User: The target is a carrier domain-containing protein from an unclassified Limnohabitans.

Target sequence: MELIKDNVRNQIASLLQEHMDIDPVLALQDTLFTELHKDFDSLSLLELQLLLEKEFEMEFDGLDRTAKMPTNVSEMADALIREHVLYLQRQAKKQIAKPDKSSESAAG

Starting minibinder: SSKEEGIRYLERAIERLRPTYPRLAPKLEGELEIIKERGAEAAEVLIEYLEWFARRLPSPRIERVLEALRALQ

In silico complex, binder last:
């Protein structure tokens, strides 16, 4: 499944509006999260991440220490798309490990 | 015991968060249950995760959770 950045950006803005009472027009202009809401902190970002995991039916890895922390909607969208690709790769590896030779024998 | 005191401290920290972070609070409660069952190793993983966020975007509230978690060590 392929995520399109503009669609992801719109969904992020919608979630920010619904759950954090943030103006989606300002969010879509890539205003810094901390300028959109003065009390936006690292827990707000975690809350947003959990909302996105539910919305997109995926999981962030959570320990990519080299990734830049997103500061606006576009950066969050980029992070989500990257994490979604990695999530699908992890799921594909689990599928390969699960269906071993006995699974092929049953099919055959 | 001091483990039980640390757990109660963490529970109070989570309750302070709940009004502002209604999706995160249940997630932290789930992690606390894992910590109760498996001990300090589970706490170390969560500490490392939260420290990544705390280093990049300051939050007095995340520091309180970290203090509670470190007390379980």
């Amino acid at each position: 499944m392929e995520l399109i950045k503009d669609n992801v950006r719109n969904q992020i803005a919608s979630l920010l509006q619904e759950h954090m009472d943030i103006d989606p027009v300002l969010a879509l202009q890539d205003t810094l999260f901390t300028e959109l809401h003065k009390d936006f902190d690292s827990l707000s970002l975690l809350e947003l991440q959990l909302l996105l995991e539910k919305e997109f039916e995926m999981e962030f890895d959570g320990l990519d220490r080299t990734a830049k922390m997103p500061t606006n909607v576009s950066e969050m969208a980029d992070a989500l798309i990257r994490e979604h690709v990695l999530y699908l790769q992890r799921q594909a590896k689990k599928q390969i490990a699960k269906p071993d030779k006995s699974s092929e024998s049953a099919a055959g | 015991s001091s483990k039980e005191e640390g757990i109660r401290y963490l529970e109070r920290a989570i309750e302070r968060l709940r009004p502002t972070y209604p999706r995160l609070a249940p997630k932290l409660e789930g992690e606390l249950e894992i910590i109760k069952e498996r001990g300090a190793e589970a706490a170390e993983v969560l500490i490392e995760y939260l420290e990544w966020f705390a280093r990049r975007l300051p939050s007095p509230r995340i520091e309180r959770v970290l203090e509670a978690l470190r007390a379980l060590q």

All structures and binding changes here come from computed predictions, not measurements.

Binder R23, in helix 2, rests against target E47 and L51, with a backbone hydrogen bond to E47 and a like charge nearby in K54. Does R23→D cost any predicted binding?

Reply: Yes, much of the predicted binding is lost, and no reliable pose emerges. Aspartate removes the repulsion with target K54, but probably repels E47 instead and is too short to cover L51. The starting design remains the reference, the best so far, on which each variant is built.

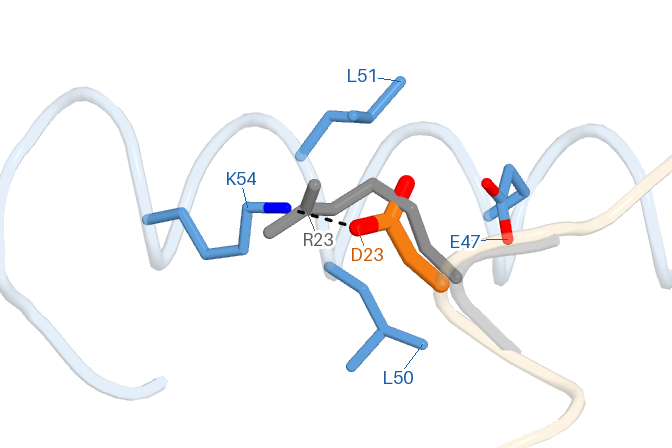
R23→D beside target E47, L50, L51 and K54, with the old side chain gray, the new one orange and target residues blue. Here and below, any dashes link polar atoms that lie close in one sampled model; the text goes by what most predictions agree on, which may be fewer bonds.

User: In binder helix 3, W52 lies against target R65 and M69, and F53 against S42, L45, L46 and M69. Is W52→I + F53→L deleterious to modelled binding?

Reply: Yes, it is predicted to be severely deleterious, and the binder's placement becomes uncertain. Both replacements are hydrophobic but smaller, so they may leave gaps where the rings sit. Neither can be blamed separately.

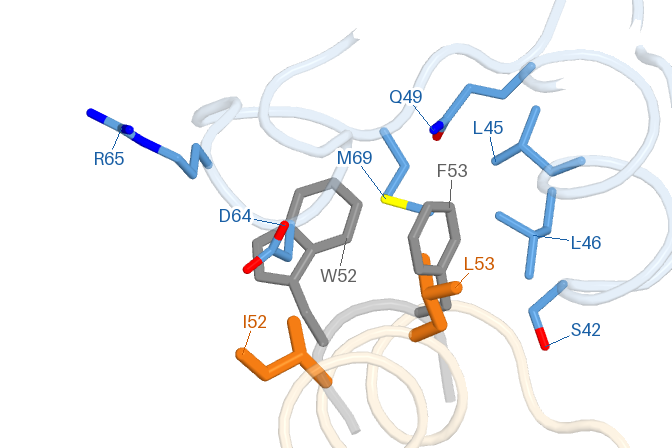
W52→I + F53→L with target S42, L45, L46, Q49, D64, R65 and M69.

User: Binder Y49 touches target L46, G62 and L63 and hydrogen-bonds to Q49, while binder R61 forms a salt bridge with target D41. Does changing them along with R23 and F53, as R23→F + Y49→K + F53→D + R61→W, improve predicted binding?

Reply: No, it is predicted to bind far worse, without a dependable pose. Placing two charges against target L46 and its nonpolar neighbours is a plausible cause, though four simultaneous edits obscure each one's effect.

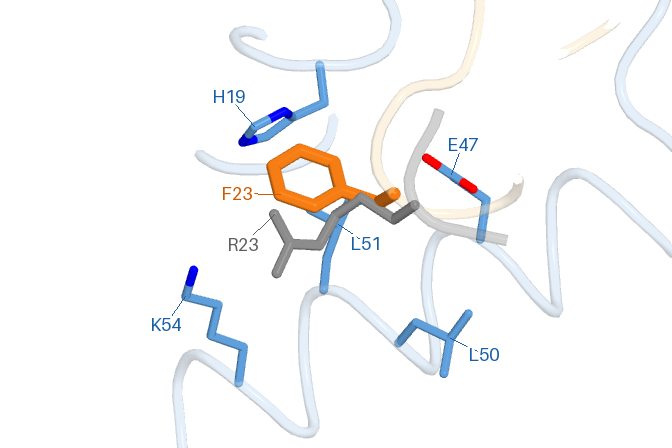
R23→F, laid onto the earlier design's pose, with target H19, E47, L50, L51 and K54.

User: Binder S59, in a loop, sits against target D41 and hydrogen-bonds to it. Is the S59→T variant expected to bind more tightly or more loosely than the reference?

Reply: Far more loosely, by prediction, and its position on the target is unresolved. Threonine keeps the hydroxyl, so its extra methyl group may crowd this spot or alter the loop's shape.

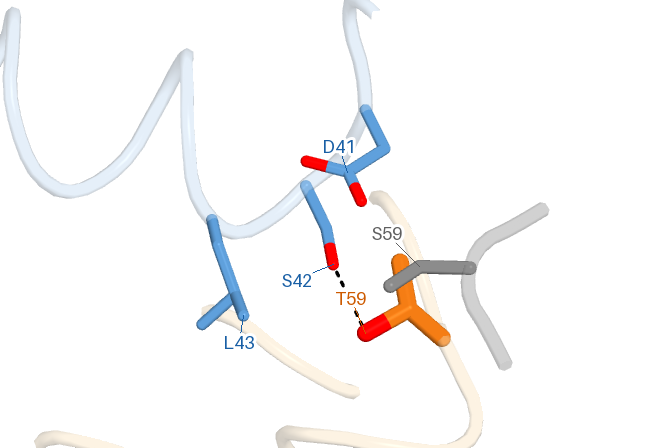
S59→T with target D41, S42 and L43.

User: Binder K27 touches target L50, binder E48 grazes L63, and binder R61 pairs with D41. The binder's loop residue L57 lies on target F40, D41 and S42, with a backbone hydrogen bond to S42. Does K27→F + E48→D + L57→F + R61→Q strengthen the modelled hold?

Reply: No, modelled binding gets much weaker, leaving no trustworthy pose to inspect. A rigid ring may fit poorly at binder position 57, but the other edits could contribute.

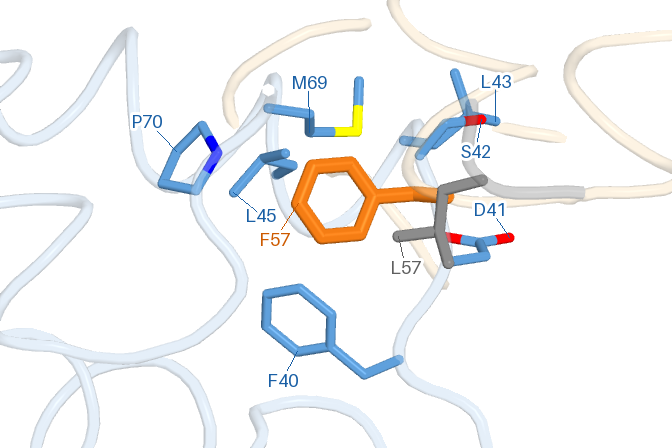
L57→F, laid onto the earlier design's pose, with target F40, D41, S42, L43, L45, M69 and P70.

User: Binder L24 contacts target L43, L46 and L50 and makes a backbone hydrogen bond to E47. Binder F53 also covers L46. Does L24→R + F53→Y cost any predicted binding?

Reply: Yes, the predicted loss is large, and no clear docking remains. Arginine probably buries a charge among the target's leucines, and tyrosine adds a hydroxyl to the same nonpolar surface.

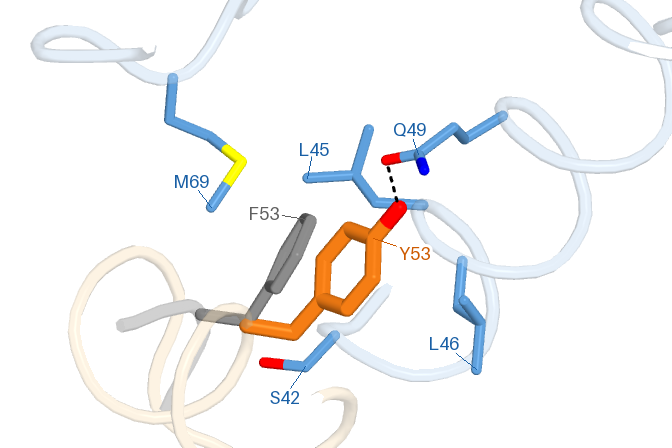
F53→Y with target S42, L45, L46, Q49 and M69.

User: Binder R23 sits on target E47 and L51 near K54, and binder I62, in helix 4, touches target L43. Is R23→F + I62→L deleterious in the prediction?

Reply: No, it is predicted to be advantageous, and this variant becomes the reference. Binder F23 keeps the backbone hydrogen bond and spreads across target E47, L50, L51 and K54, while binder L62 still meets L43. The ring plausibly covers the leucines better and relieves the repulsion with K54, although the two edits share the credit.

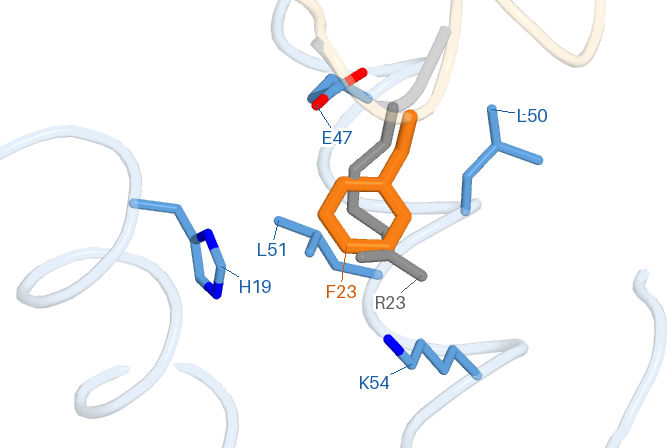
R23→F with target H19, E47, L50, L51 and K54.

User: Binder L17 touches target L43. In binder helix 3, F53 covers target L45, L46 and M69, A54 brushes S42, and R56 meets M69. Does L17→M + F53→E + A54→H + R56→P make predicted binding better?

Reply: No, it is predicted to bind worse. Binder M17 and P56 keep their partners, and E53 and H54 make backbone hydrogen bonds to target S42, but E53 loses target L45 and M69. Lost nonpolar packing may outweigh the new bonds, and proline may strain the helix.

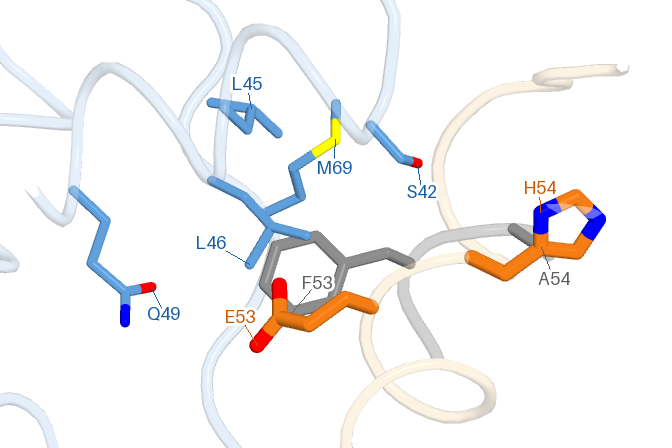
F53→E + A54→H with target S42, L45, L46, Q49 and M69.

User: Binder Y21 hydrogen-bonds to target D41 and touches L43, S44 and E47. Binder P26 has no stable partner, while F23 and F53 cover target leucines. Is Y21→H + F23→R + P26→G + F53→Y modelled to bind more tightly or more loosely?

Reply: More loosely than the reference, in the prediction. Binder H21 loses target D41 and S44, and binder R23 again puts a positive charge near K54. Binder Y53 trades target M69 for L63 and a hydrogen bond to Q49, while G26 stays out of contact. The lost D41 bond and restored repulsion are likely contributors.

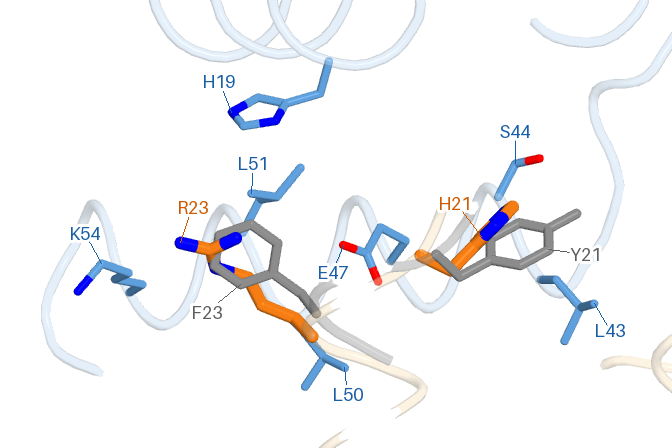
Y21→H + F23→R with target H19, L43, S44, E47, L50, L51 and K54.

User: Binder L17, in helix 1, rests on target L43, and binder F23 spans E47, L50, L51 and K54. Does L17→N + F23→Y strengthen the computed hold?

Reply: No, computed binding gets much weaker. Binder Y23 gains a hydrogen bond to target H19, and binder R61 gains one to S44. However, binder N17 and L24 both lose target L43, and binder Y21 loses D41 and S44. Polar asparagine may loosen the hydrophobic cluster around L43, though its effect is not isolated.

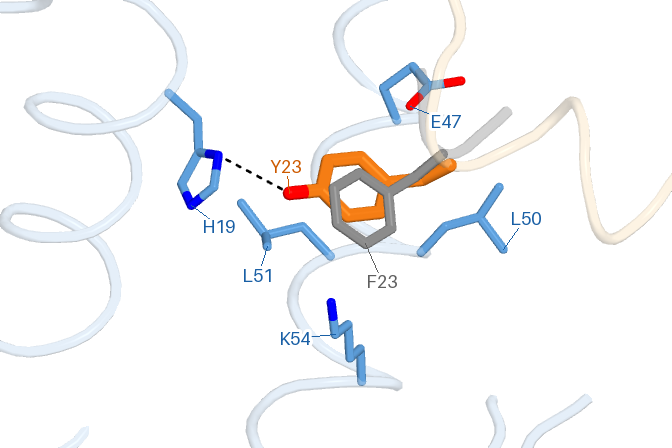
F23→Y with target H19, E47, L50, L51 and K54.

User: Binder L57 contacts target F40, D41, S42 and M69, and binder P58 skims D41 and S42. Binder F23 covers the patch around L51, and V45 has no lasting contact. Does F23→L + V45→L + L57→K + P58→Y cost any predicted binding?

Reply: Yes, predicted binding falls sharply, with no convincing pose. The binder's loop loses both a hydrophobic side chain and a stiffening proline, which could undo its fit around target S42.

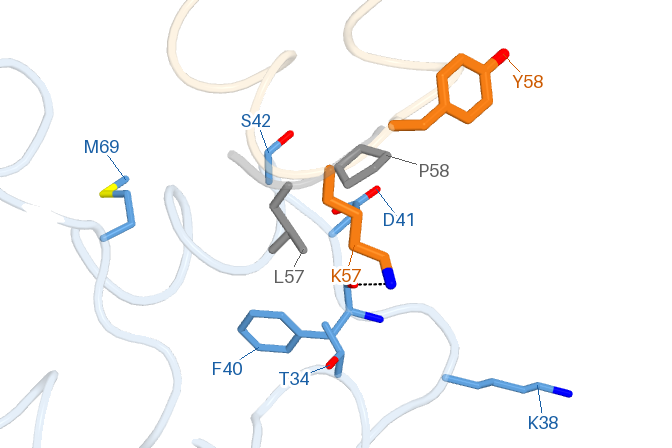
L57→K + P58→Y with target T34, K38, F40, D41, S42 and M69.

User: Binder P58 only skims target D41 and S42, while binder L62 leans on L43. Is P58→R + L62→F deleterious to modelled binding?

Reply: Yes, it is modelled as strongly deleterious. The placement is too uncertain for contacts to explain why, but a floppier loop or an oversized ring beside target L43 could be responsible.

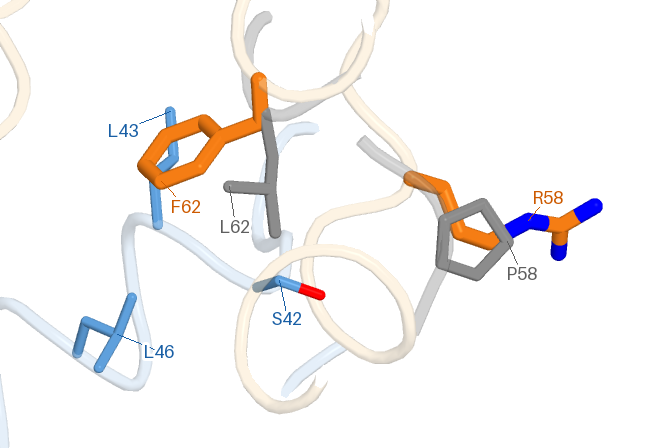
P58→R + L62→F, laid onto the earlier design's pose, with target S42, L43 and L46.

User: Binder T20, in helix 1, makes no consistent contact with the target. Does T20→K make predicted binding better?

Reply: Yes, predicted binding goes up, and this becomes the reference. Binder K20 just reaches target D39 and E47, while binder Y49 and W52 gain contact with D64. A long, positive side chain plausibly suits this acidic edge, though such light contacts explain the gain only partly.

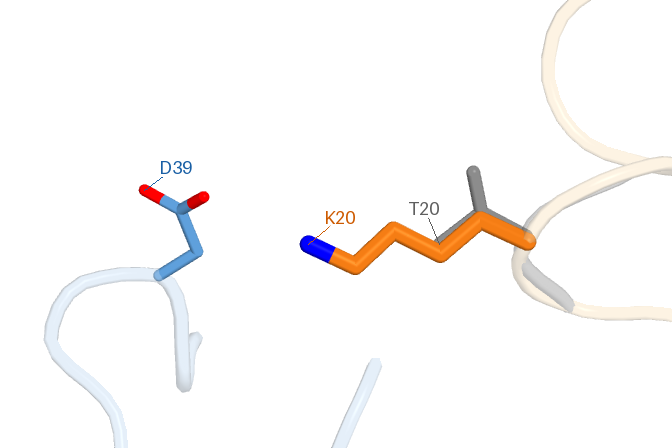
T20→K with target D39.

User: In this reference, binder S59 still touches and hydrogen-bonds to target D41. Is S59→T expected to bind more tightly or more loosely here?

Reply: Much more loosely again, according to the prediction. This time there is a pose: binder T59 touches target D41 and L43 and hydrogen-bonds to S42, but the D41 bond is gone. Binder W52 also loses D64. Two losses from the same lone edit suggest that serine's small size and bonding geometry matter.

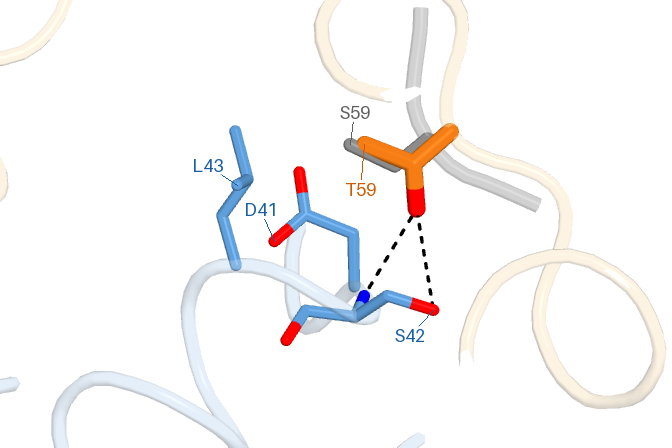
S59→T beside target D41, S42 and L43.

User: Binder L57 nestles against target F40, D41, S42 and M69, with a backbone hydrogen bond to S42. Does L57→H strengthen the predicted hold?

Reply: No, predicted binding gets far weaker, and the binder has no well-defined position. This single edit suggests that the site suits leucine's branched, nonpolar shape better than a flat, polar ring, in keeping with the variants carrying phenylalanine or lysine there.

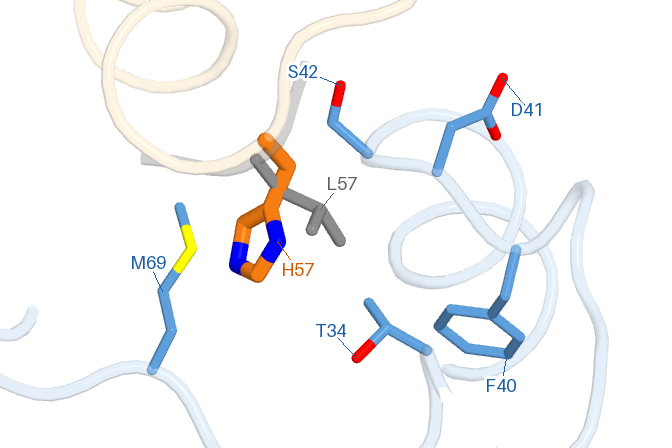
L57→H with target T34, F40, D41, S42 and M69.

User: Binder K20 and P22 both graze target E47, and K20 also reaches D39. Binder F23 covers target H19, E47, L50, L51 and K54, and binder K27 touches L50. Does K20→W + P22→F + F23→A + K27→R cost any computed binding?

Reply: Yes, the computed loss is large. Binder R27 gains a salt bridge with target E53, and F22 a backbone hydrogen bond to E47. But binder A23 packs against only L50 and L51, W20 merely brushes E47, and Y21 loses its bond to target D41. The new bonds apparently cannot repay those losses.

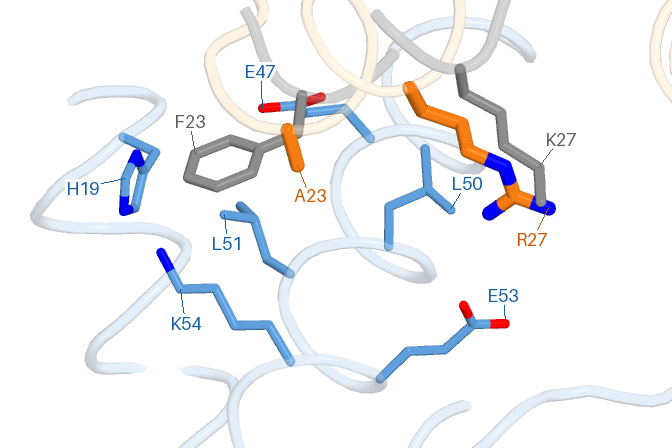
F23→A + K27→R with target H19, E47, L50, L51, E53 and K54.

User: Binder R16, E31, L46 and A71 sit one in each helix, none in steady contact with the target. Is R16→E + E31→K + L46→Y + A71→L deleterious to predicted binding?

Reply: No, it is predicted to be advantageous, and all four edits join the reference. Binder K31 and Y46 reach target G108, while E16 and L71 stay off the interface. Binder Y49 gains target G62, and binder L57 loses F40. The wider footprint may help, but G108 ends a probably flexible tail, so that explanation is tentative and no single edit earns the credit.

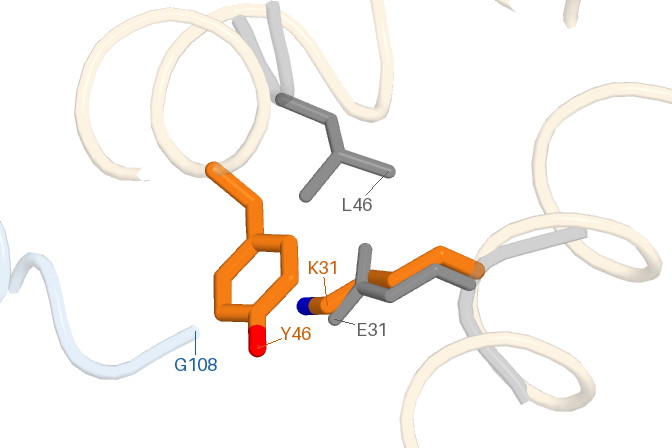
E31→K + L46→Y with target G108, the old binder laid onto the new pose.

User: Binder K20 now hydrogen-bonds to the backbone of target D39, and binder F23 covers H19, E47 and L51. Binder R56 and L62 touch target M69 and L43, respectively. Does K20→L + F23→L + R56→K + L62→Q improve predicted binding?

Reply: No, it is predicted to bind far worse, with no credible pose, so the reference stands. Leucine's side chain cannot supply lysine's hydrogen bond or phenylalanine's broad face, and polar glutamine probably suits target L43 poorly.

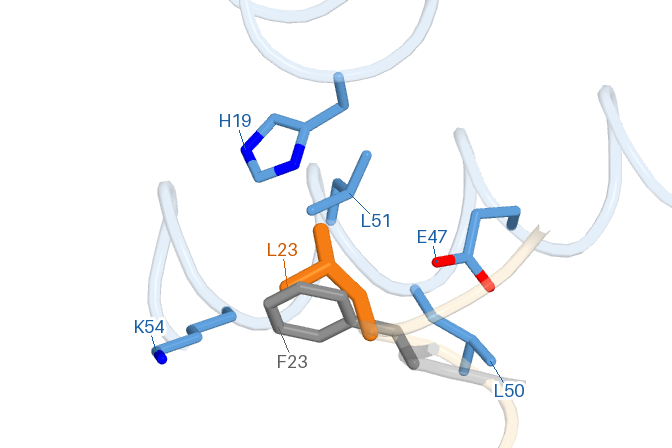
F23→L, laid onto the earlier design's pose, with target H19, E47, L50, L51 and K54.

User: Which design is best overall?

Reply: The one carrying R16→E + T20→K + R23→F + E31→K + L46→Y + I62→L + A71→L. It is predicted to bind far better than the start, with a confidently modelled interface.

Final sequence: SSKEEGIRYLERAIEELRPKYPFLAPKLEGKLEIIKERGAEAAEVYIEYLEWFARRLPSPRLERVLEALRLLQ

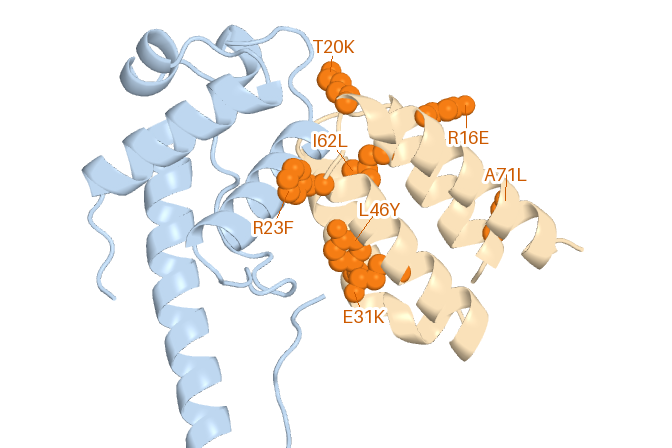
The whole final complex, with the target pale blue, the binder pale orange and side chains that differ from the start as orange spheres.

User: What does this target want from a binder?

Reply: The predictions favor hydrophobic cover for target L43, L45, L46, L50, L51 and M69. The binder supplies it through leucines at 17, 24, 57 and 62 and aromatic rings at F23, Y49, W52 and F53. Around that core, they favor well-placed polar groups: binder Y21 and S59 bonding to target D41, binder Y49 to Q49, and binder K20 to the backbone of D39.

The evidence is cleanest for binder K20, L57 and S59, where edits occur alone; the rest is inferred from contacts and grouped edits. The predictions argue against threonine at 59, histidine at 57, shrinking the aromatic side chains, and placing charges on the target's leucines. An added hydrogen bond or salt bridge is no assurance of better predicted binding when existing packing or the hydrogen bonds to target D41 are lost.